# Substitutions in a nanobody against a Toprim domain-containing protein

The target was a Toprim domain-containing protein: MSETRKRDALERLKLLLSEVERSVDLVLVEGPRDVEALRYLGYAGEVATCNRFCVNDAELAETISSENERVLVLTDFDEEGSELNTRFSELLEHMGVTVEKAFRGEVARLMAALEVYVVEALDNVSESLSDVY

The starting nanobody, numbered sequentially rather than by an antibody scheme, was: QVQLQESGGGLVQAGGSLRLSCTASGRTSSIYETGWFRQAPGKDREFVAAISSDGSSTDNAGSVKGRFTISRDNAKNTVYLQMNSLKPEDTAVYYCAALADESGSRYIYKNYWGQGTQVTVSS

This is the structural model for those sequences.
């Protein structure tokens, strides 16, 4: 029963990512492991990472805003990821970008059903659930 | 795709100076930022300093501000860390790191690490 519910949540997440791909110009994640996880789930849209050593968040947000009108901020759902979401959402909205908050909320709900809270874990969970033979 | 080679480490007395070099090879045009991190025995790796590829942005950790200066020479694909007024607390393995874009991506940056160079500051 738990595995069946997780498989359903995973399929719904893949469908949601297809909607995101059609609806946003860019998905912003924390790092390259998150990109790998999204690609494993079939997301083919544009992705940016916010991992930087010295380029600050406002400078990155300016670069994003110059080329993108609709952005999904998909940082992790732990405390640090939520703080990043708030900071980048505020920066991007100030610069005229539409930040897709409903999509983030739906991803959060589906990831909770999968019992994961970090985006980079999605490829491992997906892989373990796809072993049907 | 990017390789990093550190040099310039060694043993120095407190109050002395060292200059570390990090030379990049491979797809060096893909490098967006280069930085130095350090790890003392039994401690977590910590940020020291970083510089953007065009030199317009730099940052230093508070513990080294005023003593360490990061710079770059693009013709040599080399980033330098000038370390002055060294203290025993600066003793660590120093790692060069680069953020470089992943092939075929506009916004995705991956971390590449050097092997590290030992800096030992004696009192």
């Amino acid at each position: 029963m738990s595995e069946t519910r997780k498989r359903d949540a995973l399929e719904r997440l893949k469908l949601l990512l297809s909607e995101v791909e059609r609806s946003v110009d860019l998905v912003l994640v924390e790092g390259p492991r998150d990109v790998e996880a999204l690609r494993y789930l079939g997301y083919a849209g544009e992705v940016a990472t916010c991992n930087r050593f010295c380029v600050n968040d406002a400078e990155l947000a300016e670069t994003i805003s110059s080329e993108n009108e609709r952005v999904l901020v998909l940082t992790d759902f732990d405390e640090e990821g939520s703080e990043l979401n708030t900071r980048f959402s505020e920066l991007l909205e100030h610069m005229g970008v539409t930040v897709e908050k409903a999509f983030r909320g739906e991803v959060a709900r589906l990831m909770a059903a999968l019992e994961v809270y970090v985006v980079e874990a999605l490829d491992n969970v997906s892989e373990s659930l796809s072993d049907v033979y | 795709q990017v390789q990093l080679q550190e040099s310039g480490g060694g043993l120095v007395q407190a109050g002395g100076s060292l200059r570390l070099s990090c030379t990049a090879s491979g797809r060096t045009s893909s490098i967006y930022e280069t930085g130095w991190f350090r790890q003392a025995p039994g401690k977590d790796r910590e940020f020291v300093a970083a510089i953007s590829s065009d030199g317009s942005s730099t940052d230093n950790a508070g513990s080294v501000k005023g003593r360490f200066t990061i710079s770059r020479d693009n013709a040599k694909n080399t980033v330098y860390l000038q370390m002055n007024s060294l203290k025993p607390e600066d003793t660590a393995v120093y790692y060069c790191a680069a953020l470089a874009d992943e092939s075929g991506s506009r916004y995705i940056y991956k971390n590449y690490w050097g092997q590290g160079t030992q800096v030992t500051v004696s009192s």

Every structure and effect described here came from a computed prediction of the interface, not from measurement.

Variant 1. Y109F and K110Q, both in CDR3, together increased predicted affinity. Binder residue 109 hydrogen-bonded through its backbone to target Thr49 and Asn51 and lay against Arg52, none of which required the tyrosine hydroxyl. Gln110 rested on target Pro32, as the lysine had. Binder Glu33 lost its packing with target Arg52 and its hydrogen bond to Val55, so the contacts did not explain the gain. This variant became the working design.

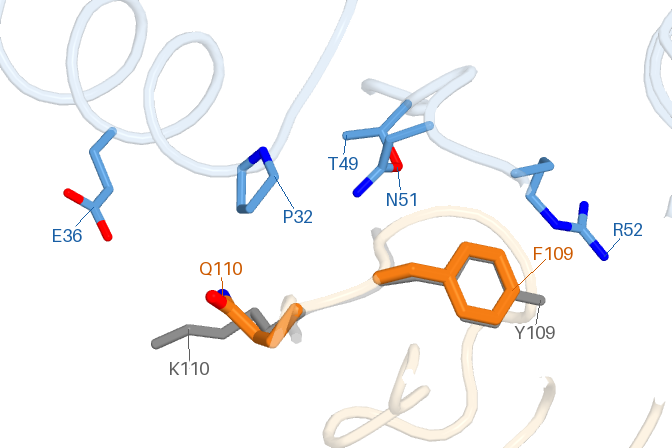
Y109F and K110Q near target Pro32, Thr49, Asn51 and Arg52, with old side chains in gray, new ones in orange and target residues in blue. Only one of the repeated predictions is pictured each time, with dashes for its possible hydrogen bonds; a bond that most other predictions lack is treated as absent in the text.

Variant 2. With E33S and Y107R, predicted affinity decreased sharply. In the working design, Glu33 of CDR1 hydrogen-bonded to the backbone of target Phe53 and Cys54, both in a loop. Binder Tyr107 paired backbone to backbone with Thr49 in a target strand, while its side chain lay against target Leu26 and Ala48 and hydrogen-bonded to Glu67 and Asn68. With both sites altered, the nanobody could not be placed reliably.

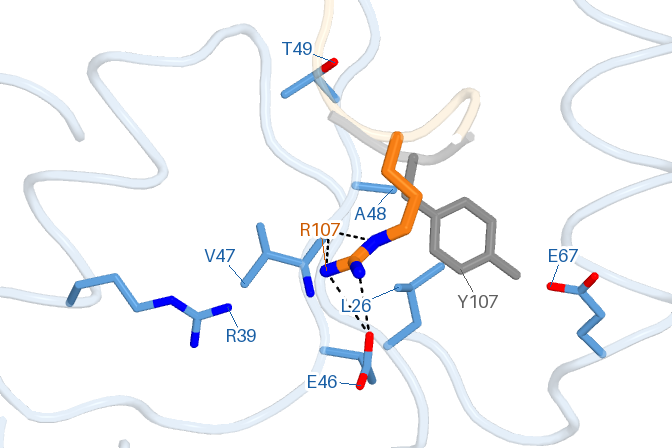
Y107R among target Leu26, Ala48, Thr49 and Glu67.

Variant 3. A98Y with Y107S was expected to reduce affinity greatly, and no dependable binding mode emerged. Binder Ala98 had only grazed target Phe53, and a tyrosine may have been too bulky there. Serine at 107 was probably too small to cover target Leu26 and Ala48. Either substitution could have been responsible.

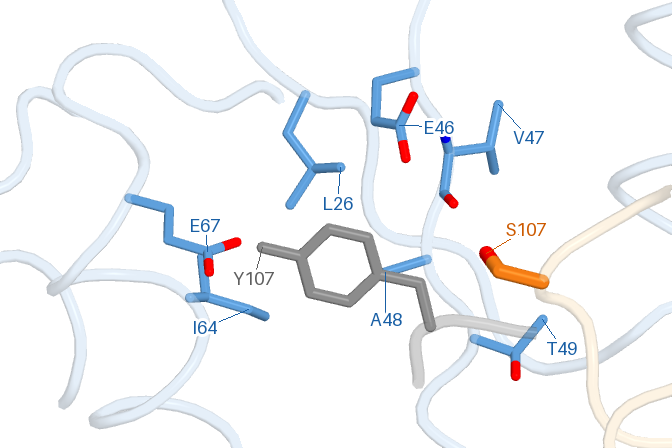
Y107S, laid onto the working design's pose, beside target Leu26, Ala48, Thr49 and Glu67.

Variant 4. Y107L alone decreased predicted affinity. Leucine preserved the backbone pairing with target Thr49 and the packing against Ala48, but it no longer reached Leu26 and had no hydroxyl to offer Glu67 or Asn68. The loss of these side-chain contacts was the likely cost.

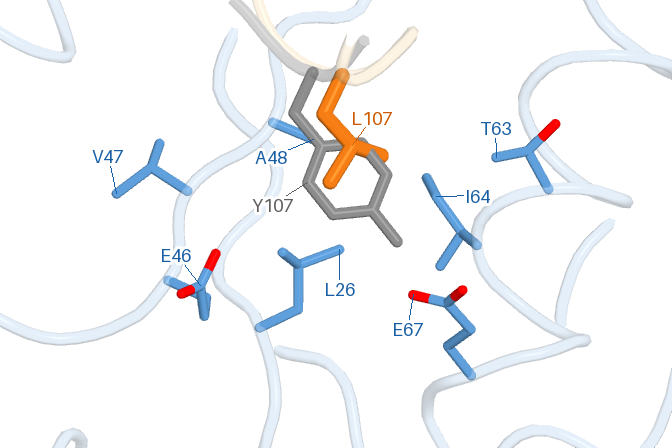
Y107L near target Leu26, Ala48, Ile64 and Glu67.

Variant 5. E33S by itself caused a large decrease in predicted affinity. The short serine only brushed target Phe53 and Cys54 and made neither of the glutamate's hydrogen bonds to their backbone. Binder Ala50 also lost its packing against target Phe53, binder Asp59 its packing against Cys54, and binder Phe109 its hydrogen bond to Asn51. Glu33 therefore appeared to hold the whole target loop against the nanobody, as a carboxylate can by accepting hydrogen bonds from successive backbone amides.

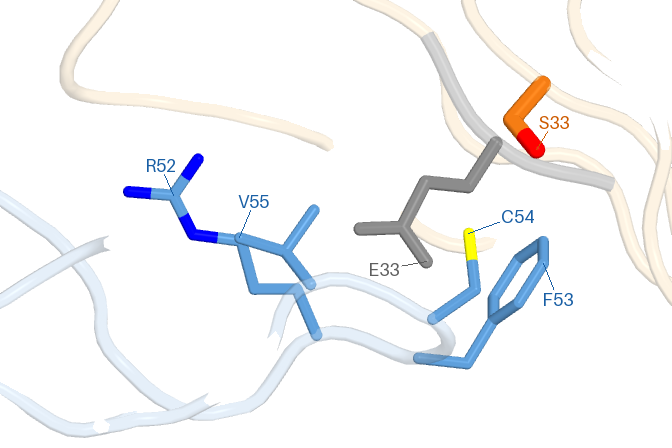
E33S beside target Arg52, Phe53, Cys54 and Val55.

Variant 6. Combining E33Q, A97Y, Y107L and Q110V lowered predicted affinity markedly, and the nanobody adopted a different pose. Gln33 left the target loop for glancing contact with Glu36 and Arg39. Binder Tyr97 met target Arg39, whereas the alanine had met Phe53, and binder Val110 lay marginally against target Glu46 instead of Pro32. Leu107 still paired with target Thr49. Losing the carboxylate and crowding the space for Phe53 may both have contributed.

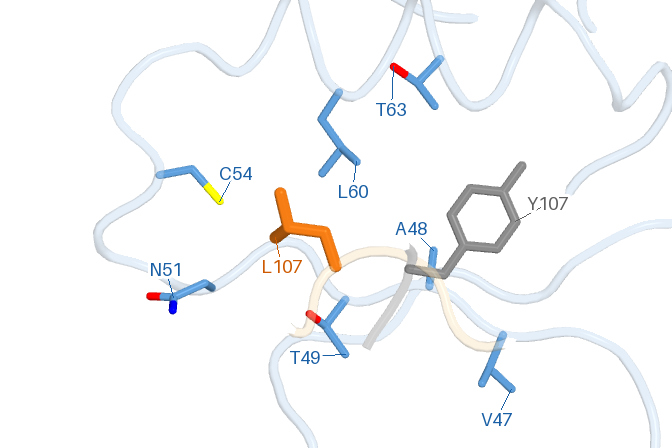
Y107L with target Val47, Ala48, Thr49 and Leu60.

Variant 7. Y32S, in CDR1, was expected to enhance affinity. Binder Tyr32 had lain against target Arg52 and Val55 in the starting complex, but it made no consistent contact in the working design, and neither did the serine. Neighboring Glu33 lost its packing against target Val55, which left the improvement unexplained. Y32S was carried forward.

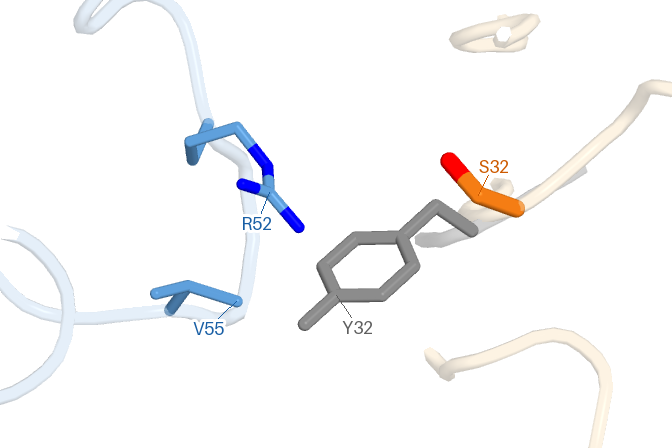
Y32S near target Arg52 and Val55.

Variant 8. Predicted affinity decreased when A100V was paired with Y107L. Neither alanine nor valine at binder position 100 engaged the target steadily, while Leu107 again gave up the contacts with target Leu26, Glu67 and Asn68. The result resembled that of Y107L alone, suggesting that the valine offered little compensation.

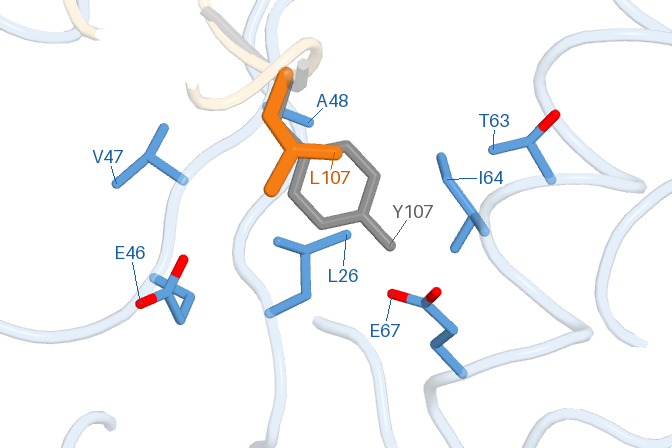
Y107L beside target Leu26, Ala48, Thr63 and Glu67.

Variant 9. S103V, in CDR3, was expected to reduce affinity. Neither side chain made lasting contact with the target, and the only new interaction was between binder Tyr107 and target Glu46. The contacts did not account for the decrease, although a branched valine might have altered the loop's preferred shape.

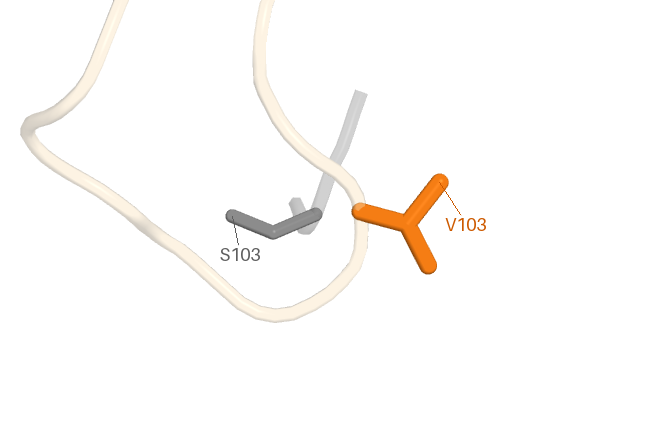
S103V, with no target residue close enough to be drawn.

Variant 10. D101P with Y107L left predicted affinity essentially unchanged. Leu107 kept its contacts with target Ala48 and Thr49 but lost the tyrosine's others, and binder Glu33 no longer packed against target Phe53. Position 101 had no steady partner before or after. Since Y107L had been unfavorable in variants 4 and 8, proline may have offset its cost, perhaps by stiffening CDR3. The pair was not adopted.

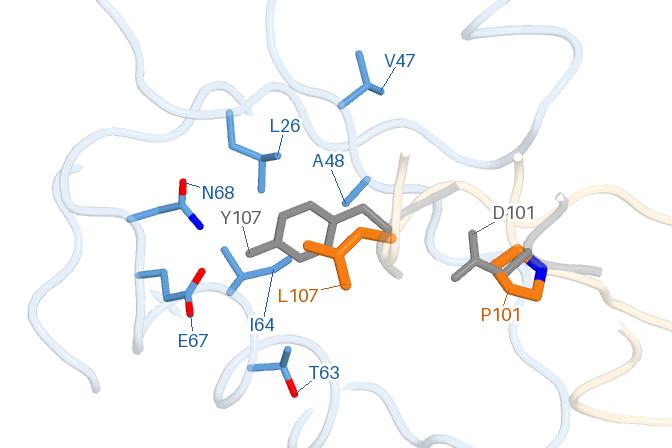
Y107L and D101P with target Leu26, Ala48, Glu67 and Asn68.

Variant 11. D59S and A98L had no appreciable effect on predicted affinity. Both binder positions, in CDR2 and CDR3 respectively, only skimmed target Phe53 before and after substitution. There was apparently little to lose and nothing was gained, so the working design stayed as it was.

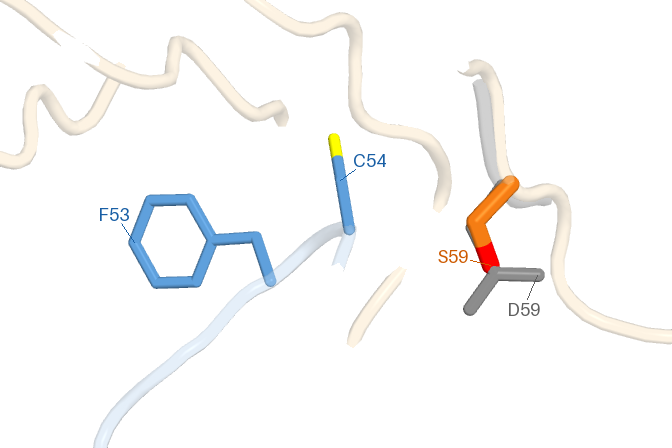
D59S beside target Phe53 and Cys54.

Variant 12. Together, E33N, I51L, L99F and F109L decreased predicted affinity steeply and left the pose uncertain. All four binder positions had faced the same target loop. Glu33 by now formed a salt bridge with target Arg52 in addition to its hydrogen bonds, and binder Ile51 grazed Cys54. Binder Leu99 lay against target Asn51, Arg52 and Phe53, and Phe109 against Arg52. Given variant 5, the shorter, neutral Asn33 was a likely cause, though it was not tested separately.

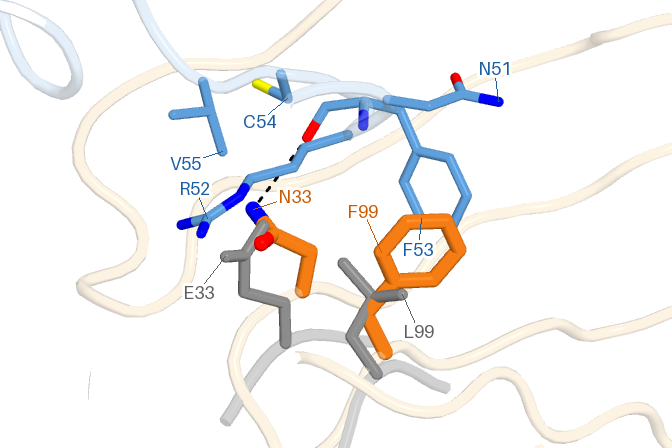
E33N and L99F along the target loop from Asn51 to Val55.

Variant 13. With L99D, predicted affinity decreased. The aspartate gave up packing against target Asn51 but gained a salt bridge to Arg52 and hydrogen bonds to the backbone of Phe53 and Cys54. Binder Tyr107 and Asn111 gained contacts too. However, binder Glu33 lost its own bonds to that backbone and its packing against Phe53. The two carboxylates seemed to compete for one site, so the new hydrogen bonds merely replaced old ones at the price of a hydrophobic side chain.

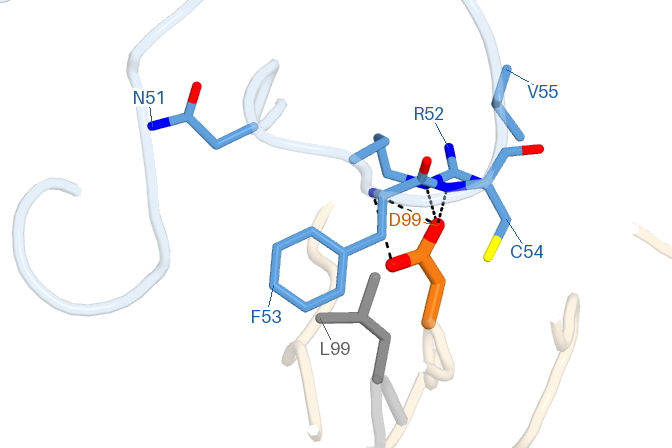
L99D near target Asn51, Arg52, Phe53 and Cys54.

Variant 14. D59E with I108D was expected to reduce affinity severely, and the complex could not be modelled with confidence. Binder Asp59 had been peripheral, whereas Ile108 had nestled against target Val35 in a helix and Val47 in a strand. Burying a charge against valines is costly, which made I108D the more probable cause.

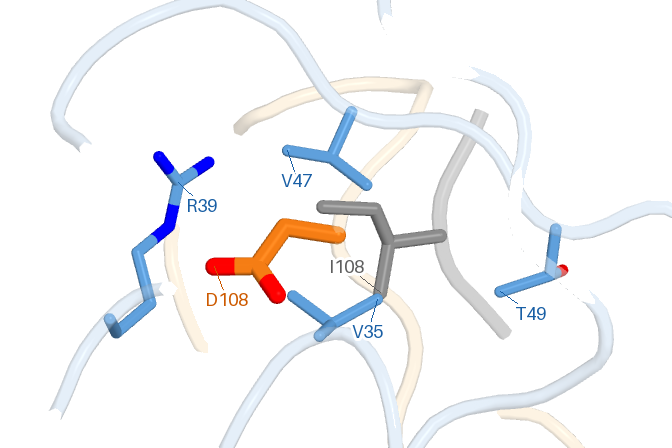
I108D among target Val35, Arg39, Val47 and Thr49.

Variant 15. E33Y and Q110V brought a large drop in predicted affinity, with no trustworthy pose. Tyrosine could not reproduce the salt bridge from binder Glu33 to target Arg52 and probably fitted poorly against the backbone of Phe53 and Cys54. Any effect of replacing Gln110, which had rested on target Pro32, could not be separated from this.

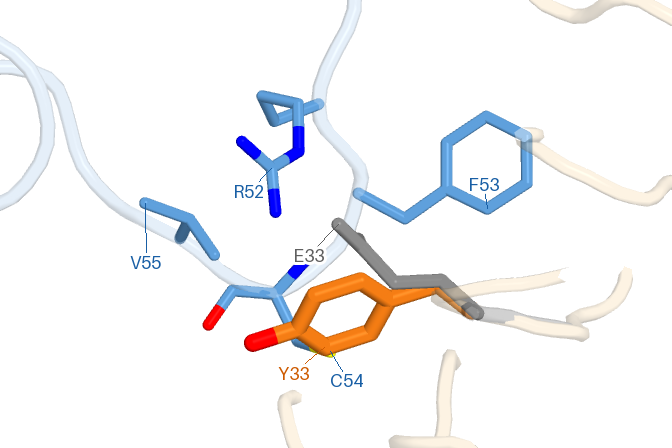
E33Y, laid onto the working design's pose, beside target Arg52, Phe53, Cys54 and Val55.

Variant 16. With D59N, A100V, D101P and Y107L combined, predicted affinity increased. Binder Asn59 formed a hydrogen bond to the backbone of target Phe53, which the aspartate had only grazed. Unlike a carboxylate, an amide can donate such a bond. Val100 and Pro101 made no steady contact, and Leu107 retained target Ala48 and Thr49 as partners. Binder Glu33 lost its packing against Phe53, and binder Asn111 its hydrogen bond to target Asn51. Comparison with variant 10 pointed to Asn59, without excluding a role for Val100. All four substitutions entered the working design.

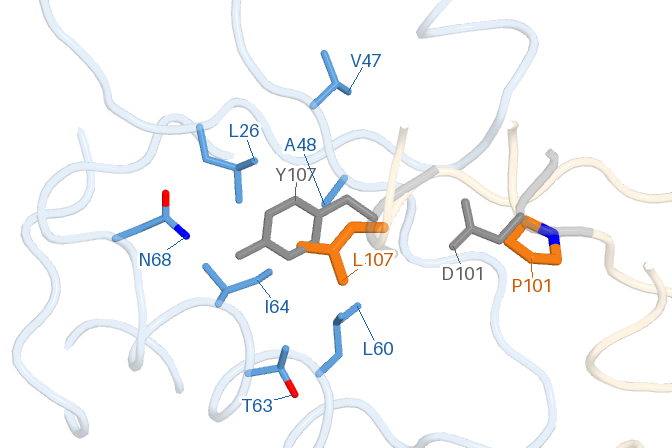
Y107L and D101P near target Leu26, Ala48, Ile64 and Asn68.

Variant 17. N59D and Q110K, which restored two starting residues, decreased predicted affinity. Binder Asp59 lost the hydrogen bond to the backbone of target Phe53, and Lys110 made only slight contact with target Pro32, where the glutamine had packed. Either loss could have mattered, and both Asn59 and Gln110 were retained.

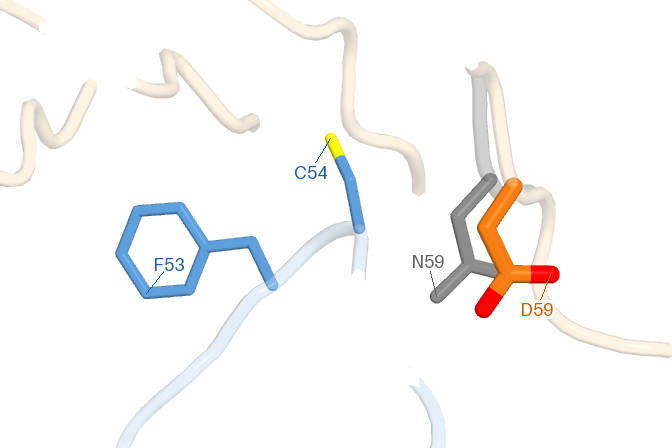
N59D beside target Phe53 and Cys54.

The best design was variant 16, carrying Y32S, D59N, A100V, D101P, Y107L, Y109F and K110Q. Its interface was modelled with confidence, and its predicted affinity was far higher than that of the starting nanobody. Its sequence was: QVQLQESGGGLVQAGGSLRLSCTASGRTSSISETGWFRQAPGKDREFVAAISSDGSSTNNAGSVKGRFTISRDNAKNTVYLQMNSLKPEDTAVYYCAALVPESGSRLIFQNYWGQGTQVTVSS

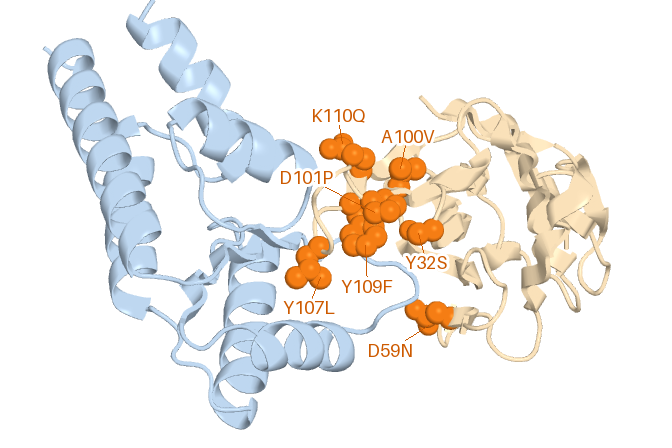
The final complex, with the target in pale blue, the binder in pale orange and the side chains that differ from the start as orange spheres.

Overall, the predictions favored a binder that held both the target loop from Asn51 to Cys54 and the strand preceding it. At the loop, they favored glutamate at binder position 33, bonded to the backbone and to Arg52, and a nonpolar seat for target Phe53 made of binder Phe37, Ala50, Ala97 and Leu99. An amide at binder position 59 probably helped.

Along the strand, they favored backbone hydrogen bonds from binder positions 107 and 109 to target Thr49, with hydrophobic Ile108 against target Val35 and Val47. Position 107 suited tyrosine, or leucine when accompanied by Pro101. Binder Phe109 against target Arg52, Gln110 against target Pro32 and a salt bridge from Arg106 to target Glu67 completed the interface. The predictions argued against replacing Glu33, adding a competing carboxylate at 99 or placing valine at 103. On the weaker evidence of combined substitutions, they also disfavored a charge at 108, serine or arginine at 107, and a bulky side chain at 97.